Scientist: The target is muconolactone Delta-isomerase: MEFLVRTVNNLPPDTPPERREELRRAERARARELREAGILKRLWRVPGTTGTVGLYEAADATELHDALASLPMFPWMTITVEPLATHPQEREA

The starting antibody Fv is: VH: QVQLQQSGPRLVRPSQTLSLTCAISGDSGGVLITFWSWIRQSPSRGLEWLGRTVLRKLPRNDYAVSVKSRITVNPDTSRNQFTLQLNSVTPEDTALYYCAHRGLLLLGSSFHYWGQGTLVTVSS VL: QSALTQPASVSGSPGQSITISCTGTSSDVGRYFSVSWYQQHPDKAPKVLLYDVDKRPSGVSSRFSGSKSGNTASLTISGLQAEDQADYHCSSYTDNYEYVFGGGTKLTVL

The predicted pose of the binder on its target:
């Protein structure tokens, strides 16, 4: 089952630079693991923002939640999720 | 914090299936989607990565090219364990078999946790 | 899967520094930072010494250091001690999500 996931990172602006870089490195490492697991399919930056759009594949909403909650920056993310169904035109392949 | 306990037969006849189980215990830091491997060691080939699975409802498996046609790794999330099945074994498959787990976040892709090892002999 | 090349053996005296090489190709060691080193004492499972070329897990002595140049990674052990006598293995992790190991190096402490 596929999900379109939109995130905004609200890490406090006064976060020490060393802590911010540590969190970014951990986030990239976990995102790579989610890609290797087949859960994170694609990731886009929303131009001019700290926001991202991700295409995720998970068995159900619980697995999706567990994947998102495992991201180091999860406590500071505002997240919206759109479940996606197969469009009839894609079934004709 | 993570402990890996192996079990399974130590003697397998040629052409049969080698089957081992690795039970996972301890605290993985609350991370649910993690990667577990089988690695074997022999005097002639040294350490050899065989394959891995991700413990999730829709598991993703990756296998070494050398064994890809004969190997299956089966996760069991309900019992927090995973198995190795290696079909059509020959004496060349005689080795010390390990299960191994890569570390938590920021520990890279290296194998920080290893089972105790199981010496499997393939002999008639 | 291609094997990484390590010397079969090295030796050194207590207090010396030694270096163990791990040579791969531009498709593994030369390309990826996911290079690891493992120490293995007789009848024991391997233990990670270094990951991502030069990072030490908690509990690993700072006497162990790593580097990479071109297709060759190196493990350096400074202040050699008797307990360092063991087998040492390198590995590389690739974007095919496949691990390749070196043949191993037996370190003898004289």
């Amino acid at each position: 089952m596929e999900f379109l996931v939109r995130t905004v990172n609200n890490l406090p602006p006064d976060t020490p630079p060393e802590r911010r870089e540590e969190l970014r490195r951990a986030e990239r490492a976990r995102a790579r693991e989610l890609r290797e697991a087949g859960i994170l399919k694609r990731l886009w930056r929303v131009p001019g923002t700290t926001g991202t759009v991700g295409l995720y594949e998970a068995a159900d909403a619980t697995e999706l939640h567990d994947a998102l909650a495992s991201l180091p920056m999860f406590p500071w993310m505002t997240i919206t999720v759109e479940p996606l169904a197969t469009h009839p035109q894609e079934r004709e392949a | 914090q993570v402990q890996l306990q192996q079990s399974g037969p130590r003697l397998v006849r040629p052409s049969q299936t080698l089957s081992l189980t690795c039970a996972i215990s301890g605290d993985s830091g609350g991370v649910l989607i993690t990667f577990w491997s089988w690695i074997r060691q022999s005097p002639s080939r040294g350490l050899e990565w065989l394959g891995r699975t991700v413990l999730r409802k829709l598991p993703r498996n990756d296998y070494a090219v050398s064994v890809k046609s004969r190997i299956t790794v089966n996760p069991d999330t309900s019992r927090n364990q995973f198995t190795l099945q290696l079909n059509s074994v020959t004496p060349e498959d005689t080795a010390l078999y390990y299960c191994a787990h890569r570390g938590l976040l920021l520990l890279g892709s290296s194998f920080h946790y290893w089972g105790q090892g199981t010496l499997v002999t393939v002999s008639s | 899967q291609s094997a990484l090349t390590q010397p079969a053996s090295v030796s050194g005296s207590p207090g010396q520094s030694i270096t163990i090489s791990c040579t791969g190709t531009s498709s593994d060691v030369g390309r990826y930072f996911s290079v690891s080193w493992y120490q293995q004492h007789p009848d024991k499972a391997p233990k990670v010494l270094l990951y991502d070329v030069d990072k030490r897990p908690s509990g690993v002595s700072s006497r162990f250091s790593g580097s990479k140049s071109g297709n060759t990674a190196s493990l350096t052990i400074s202040g050699l001690q008797a307990e360092d006598q063991a087998d040492y293995h390198c590995s590389s992790y690739t974007d095919n999500y496949e691990y390749v190991f070196g043949g191993g190096t037996k370190l003898t402490v004289l």

Where do they meet?

Colleague: On a mostly helical target surface, where basic R25, R28 and R32 lead into acidic E33 and E36, small A37 and G38, and a second acidic patch at D60 and E63. Numbering is sequential along each chain. Every structure and binding outcome here is computed, with nothing measured.

Scientist: Do F to D at light-chain position 33 and Y to N at 97 make a better or worse binder?

Colleague: A better one, as predicted, and it becomes the incumbent, the design we build on. Light-chain F33 had no stable partner, whereas aspartate forms salt bridges with target R25 and R28 and a backbone hydrogen bond with R32. Light-chain N97 largely gives up tyrosine's packing against target E36. Charge pairing plausibly helps, but the swaps come together and the pose shifts.

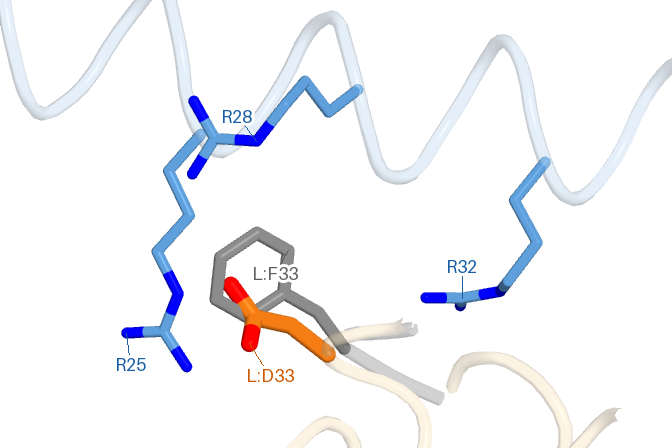
Light-chain F to D at position 33 near target R25, R28 and R32, with the old side chain gray, the new orange and the target blue. These views use one predicted model apiece and draw its polar contacts as dashes; only those that persist from model to model count as bonds in the text.

Scientist: Which way does binding move with F to R at heavy-chain position 35 and Y to A at light-chain position 99?

Colleague: Sharply downward in the prediction, with no reliable pose. Heavy-chain F35 rested against target E36 and A37, and light-chain Y99 hydrogen-bonded to that glutamate. Losing either ring could be responsible.

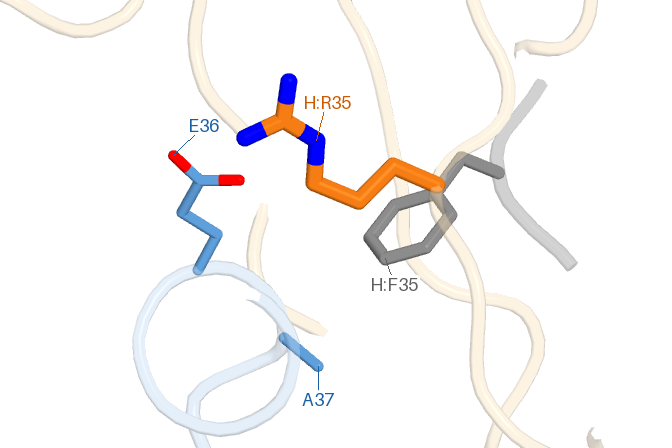
Heavy-chain F to R at position 35, with target E36 and A37.

Scientist: Does binding survive Y to K at light-chain position 93?

Colleague: No, predicted binding weakens greatly. Tyrosine lay against target R32 and E36. Lysine pairs with the glutamate but brings positive charge beside the arginine, suggesting that a neutral ring suits this mixed patch better.

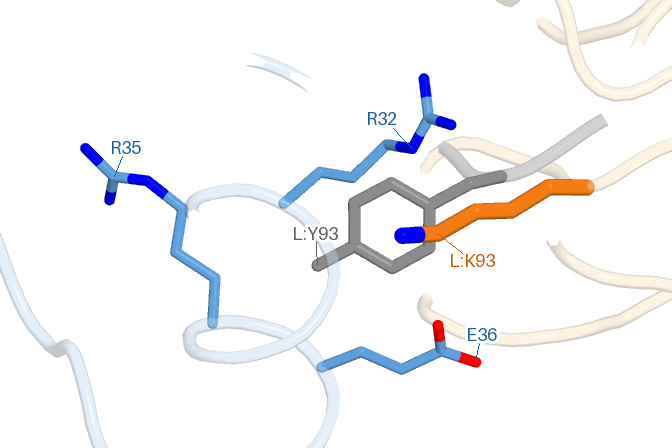
Light-chain Y to K at position 93, with target R32, R35 and E36.

Scientist: Is the binder better or worse with R to H at heavy-chain position 102 and D to E at light-chain position 54?

Colleague: Worse, by prediction. The pose shifts and two salt bridges disappear: heavy-chain R102 to target E36, and light-chain D54 to target R25. Histidine is shorter and mostly neutral, while glutamate keeps the charge but changes its reach.

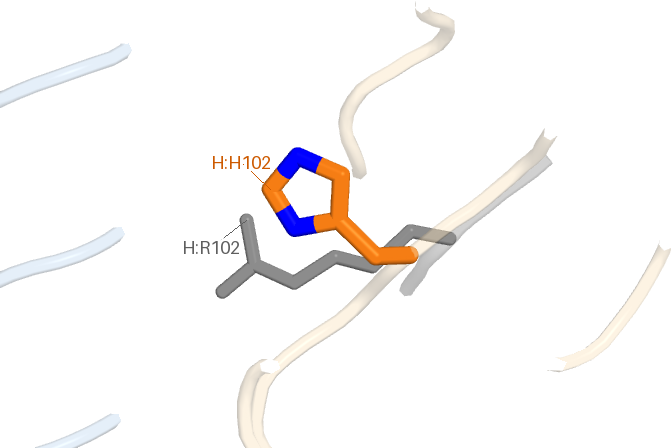
Heavy-chain R to H at position 102.

Scientist: Where does binding go with R to N at heavy-chain position 56 and L to R at 104?

Colleague: Far downward, with no dependable predicted pose. Heavy-chain R56 hydrogen-bonded to the target backbone at A37, G38 and E57 and paired with E63, a network probably beyond asparagine. The other swap puts charge where leucine packed against target E33 and L34.

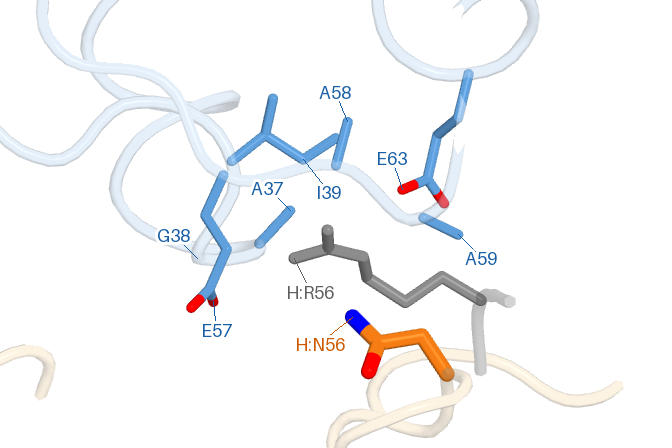
Heavy-chain R to N at position 56, with target A37, G38, E57 and E63.

Scientist: Does binding withstand K to S at heavy-chain position 57 and L to G at 105?

Colleague: Yes, it is predicted to stay comparable, and the incumbent remains. Serine trades lysine's salt bridge with target D60 for a hydrogen bond to E63. Glycine trades leucine's packing against target R30 for a backbone hydrogen bond to E33. Gains and losses may cancel.

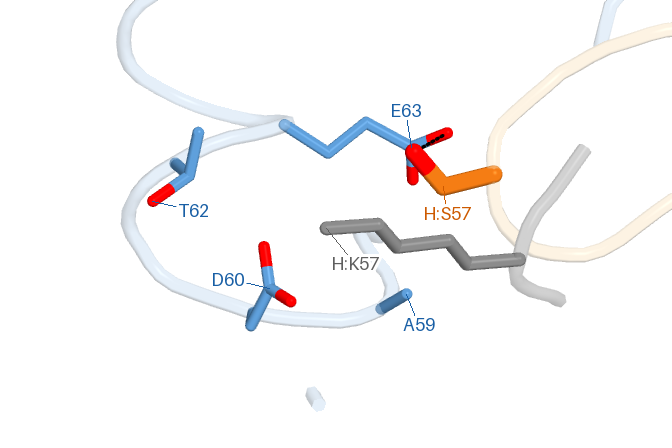
Heavy-chain K to S at position 57, with target D60 and E63.

Scientist: Do V to M at heavy-chain position 54 and R to A at 56 help or hurt?

Colleague: They hurt predicted binding badly, leaving no trustworthy pose. Alanine cannot supply arginine's hydrogen bonds or its bridge to target E63, and methionine may crowd target A37, where valine fitted.

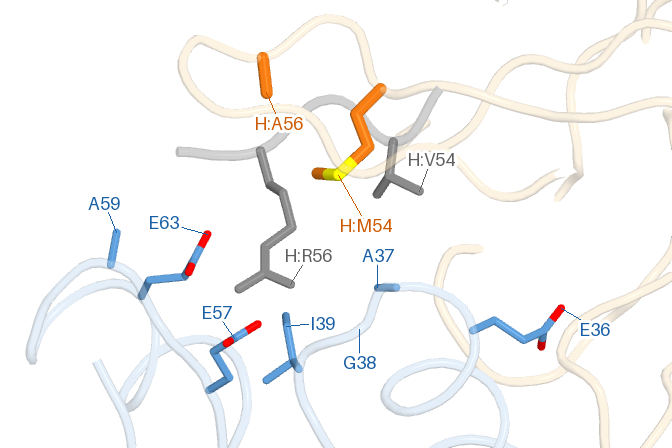
Heavy-chain V to M at position 54 and R to A at 56, with target A37 and E63.

Scientist: Which direction does binding take with L to F at heavy-chain position 104?

Colleague: Upward in the prediction, giving a new incumbent. Phenylalanine keeps leucine's contacts with target E33 and L34 and also reaches A37. The broader ring probably covers this helix face better, though heavy-chain I33 loses some packing.

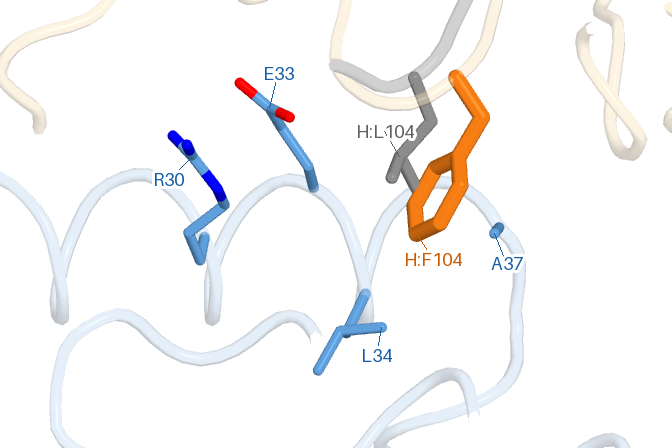
Heavy-chain L to F at position 104, with target E33, L34 and A37.

Scientist: Does binding survive L to G at heavy-chain position 105 and L to V at 106?

Colleague: Yes, it is predicted to improve, and both swaps join the incumbent. Glycine replaces packing against target R30 and E33 with a backbone hydrogen bond to E33, which valine only grazes; the leucine it replaces had no stable contact. Heavy-chain F104 exchanges target A37 for R30. Smaller neighbours may let the ring settle, but this glycine also appeared in a neutral trial, so it cannot take sole credit.

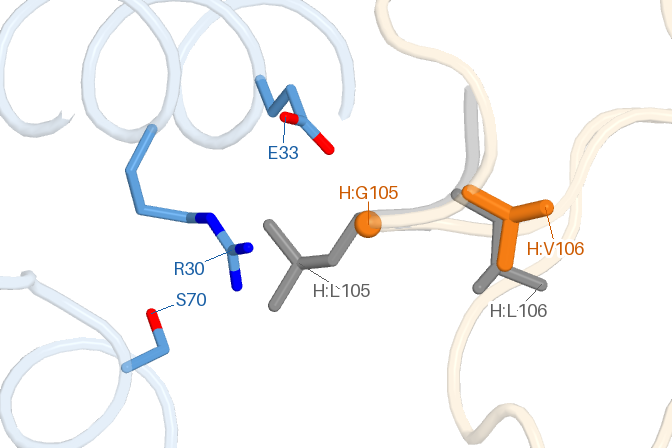
Heavy-chain L to G at position 105 and L to V at 106, with target R30, E33 and S70.

Scientist: Better or worse with R to G at heavy-chain position 102?

Colleague: Far worse, as modelled. Arginine's salt bridge to target E36 vanishes, and glycine offers no replacement. Heavy-chain R52 picks up a bridge to that glutamate, apparently without compensating.

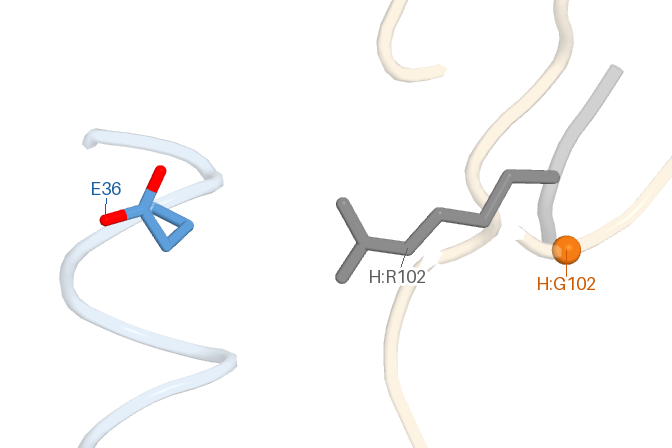
Heavy-chain R to G at position 102, with target E36.

Scientist: How does binding move with R to Q at heavy-chain position 102 and N to K at light-chain position 97?

Colleague: Steeply downward in the prediction, and the pose shifts. Neutral glutamine loses the bridge to target E36. Lysine, like the asparagine before it, only brushes that residue, so a nearby positive charge seems insufficient.

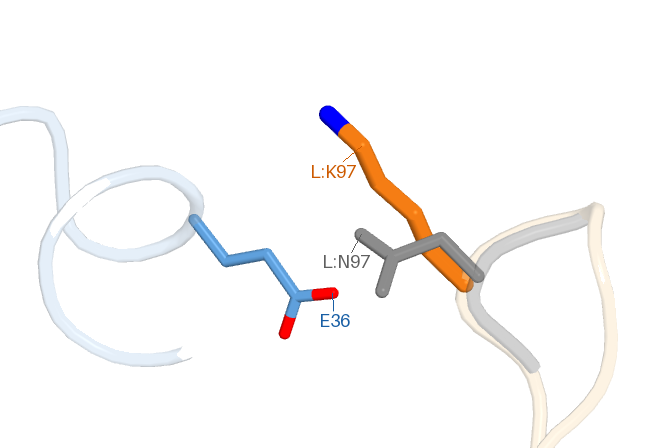
Light-chain N to K at position 97, with target E36.

Scientist: Does binding stay intact with R to N at heavy-chain position 102 and D to H at light-chain position 33?

Colleague: No, computed binding falls a long way. The pose moves, and neither new residue holds the target. Their predecessors' bridges to target E36, R25 and R28 go together, so both swaps may contribute.

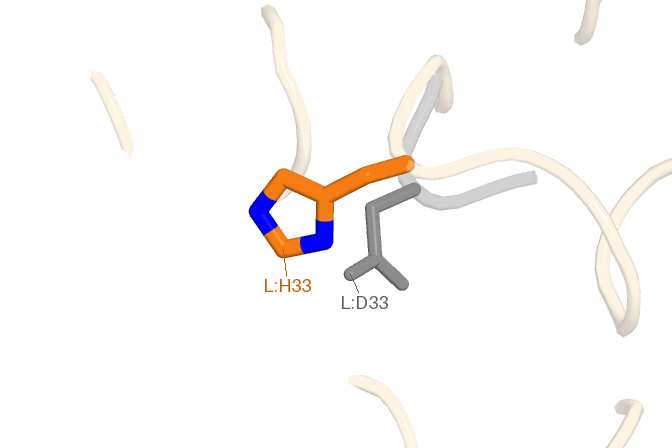
Light-chain D to H at position 33.

Scientist: Do G to A at heavy-chain position 103 and Y to F at light-chain position 93 make it better or worse?

Colleague: Neither; the prediction is comparable, and the incumbent stays. Alanine just skims target E33, where glycine had no stable contact. Phenylalanine preserves the packing against target R32 and E36, suggesting that tyrosine's ring matters more than its hydroxyl.

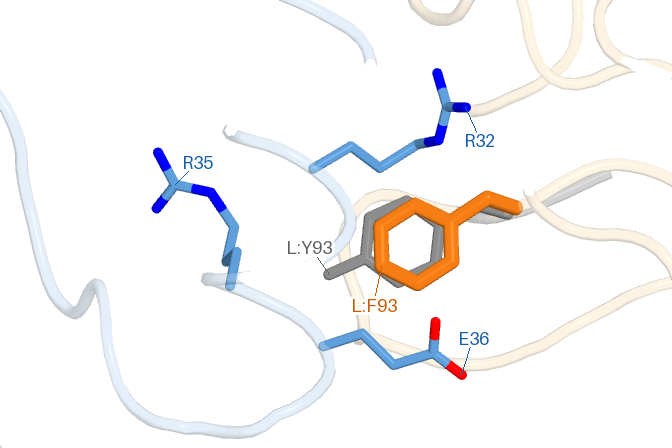
Light-chain Y to F at position 93, with target R32, R35 and E36.

Scientist: Which way does G to D at heavy-chain position 108 send binding?

Colleague: Far downward, by prediction. Glycine sat lightly against target R32 and E33, while aspartate finds no lasting partner. Hydrogen bonds from heavy-chain G105 to target E33 and heavy-chain S109 to target E36 disappear. Added bulk and negative charge near those glutamates may displace the loop.

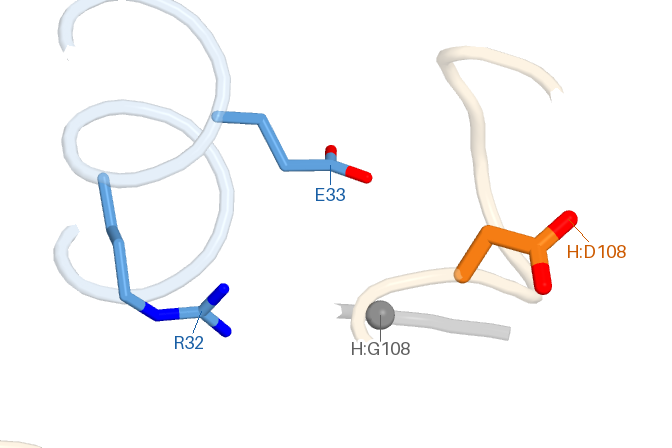
Heavy-chain G to D at position 108, with target R32 and E33.

Scientist: Does binding survive F to I at heavy-chain position 104 and D to Y at light-chain position 33?

Colleague: No, it is predicted to weaken severely. Isoleucine loses nearly all the ring's packing against target R30, E33 and L34. Tyrosine leans on target R25 but cannot reproduce aspartate's salt bridges.

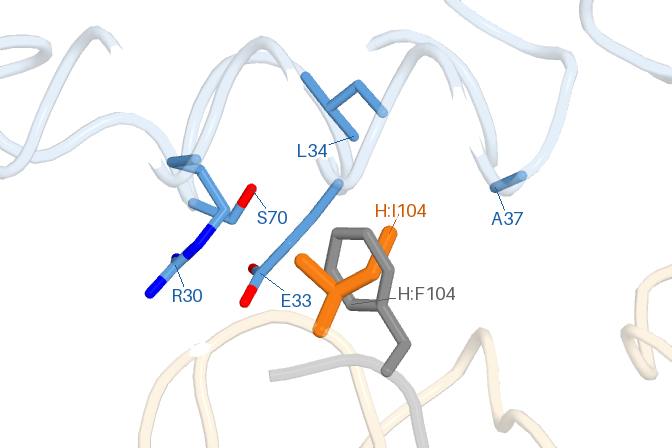
Heavy-chain F to I at position 104, with target R30, E33 and L34.

Scientist: Is F to R at heavy-chain position 35, on its own, better or worse?

Colleague: Much worse, with no credible predicted pose. This swap is therefore damaging even with light-chain Y99 present. Packing against target E36 and A37 apparently calls for a ring here, despite the nearby negative charge.

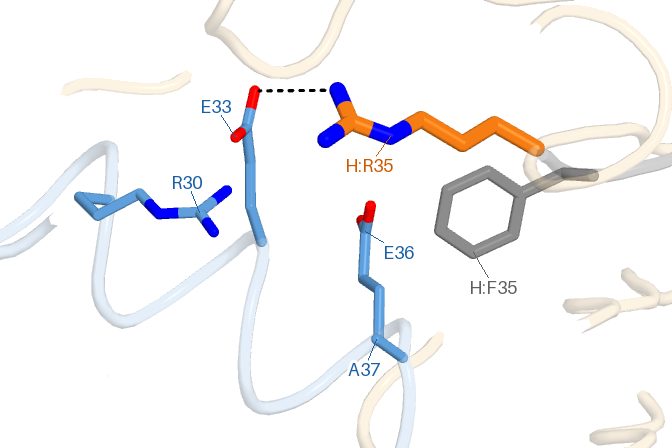
Heavy-chain F to R at position 35, with target E33, E36 and A37.

Scientist: Where does binding go with V to Y at heavy-chain position 54 and R to M at 56?

Colleague: Sharply downward in the prediction, again without a reliable pose. Methionine is long but lacks arginine's charge and hydrogen-bond donors, and tyrosine may be too bulky for valine's place against target A37. Neither position is varied alone, so the blame stays uncertain.

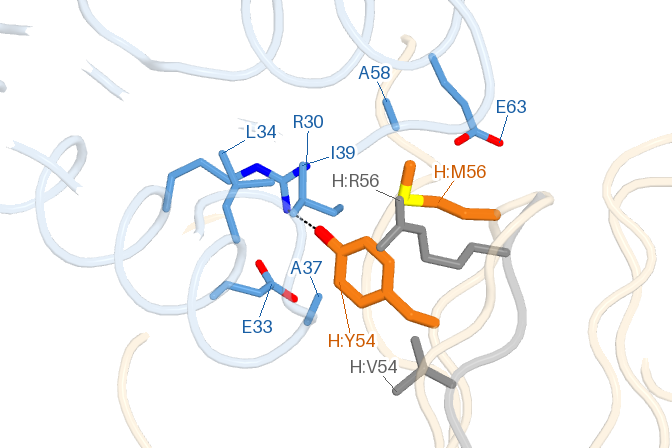
Heavy-chain V to Y at position 54 and R to M at 56, with target A37, I39 and E63.

Scientist: Which design comes out best?

Colleague: The one carrying light-chain D33 and N97 with heavy-chain F104, G105 and V106, predicted to bind far better than the start: VH: QVQLQQSGPRLVRPSQTLSLTCAISGDSGGVLITFWSWIRQSPSRGLEWLGRTVLRKLPRNDYAVSVKSRITVNPDTSRNQFTLQLNSVTPEDTALYYCAHRGFGVLGSSFHYWGQGTLVTVSS VL: QSALTQPASVSGSPGQSITISCTGTSSDVGRYDSVSWYQQHPDKAPKVLLYDVDKRPSGVSSRFSGSKSGNTASLTISGLQAEDQADYHCSSYTDNNEYVFGGGTKLTVL

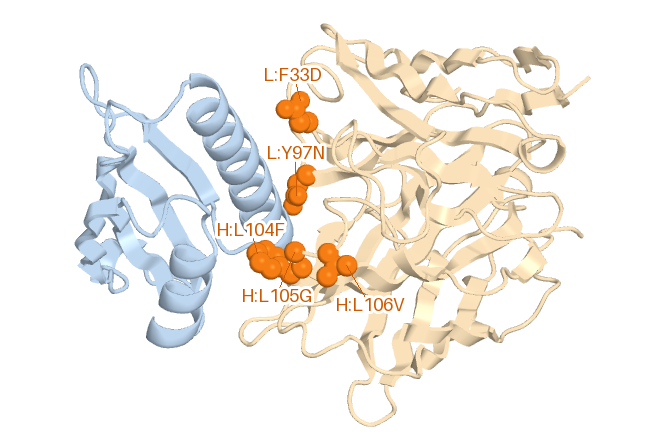
The final complex, with the target pale blue, the binder pale orange and changed side chains as orange spheres.

Scientist: What does this target want from a binder?

Colleague: The predictions favor precisely placed charges: light-chain D33 facing target R25 and R28, heavy-chain R102 reaching target E36, and probably heavy-chain R56 linking target E63 to the nearby backbone. They favor aromatic packing at heavy-chain 35 and 104 and light-chain 93, where tyrosine or phenylalanine serves. Smaller residues at heavy-chain 105 and 106 help as a pair, and glycine suits heavy-chain 108. They argue against removing those charges, putting aspartate at heavy-chain 108, or replacing packing rings with basic side chains simply because a target glutamate is close.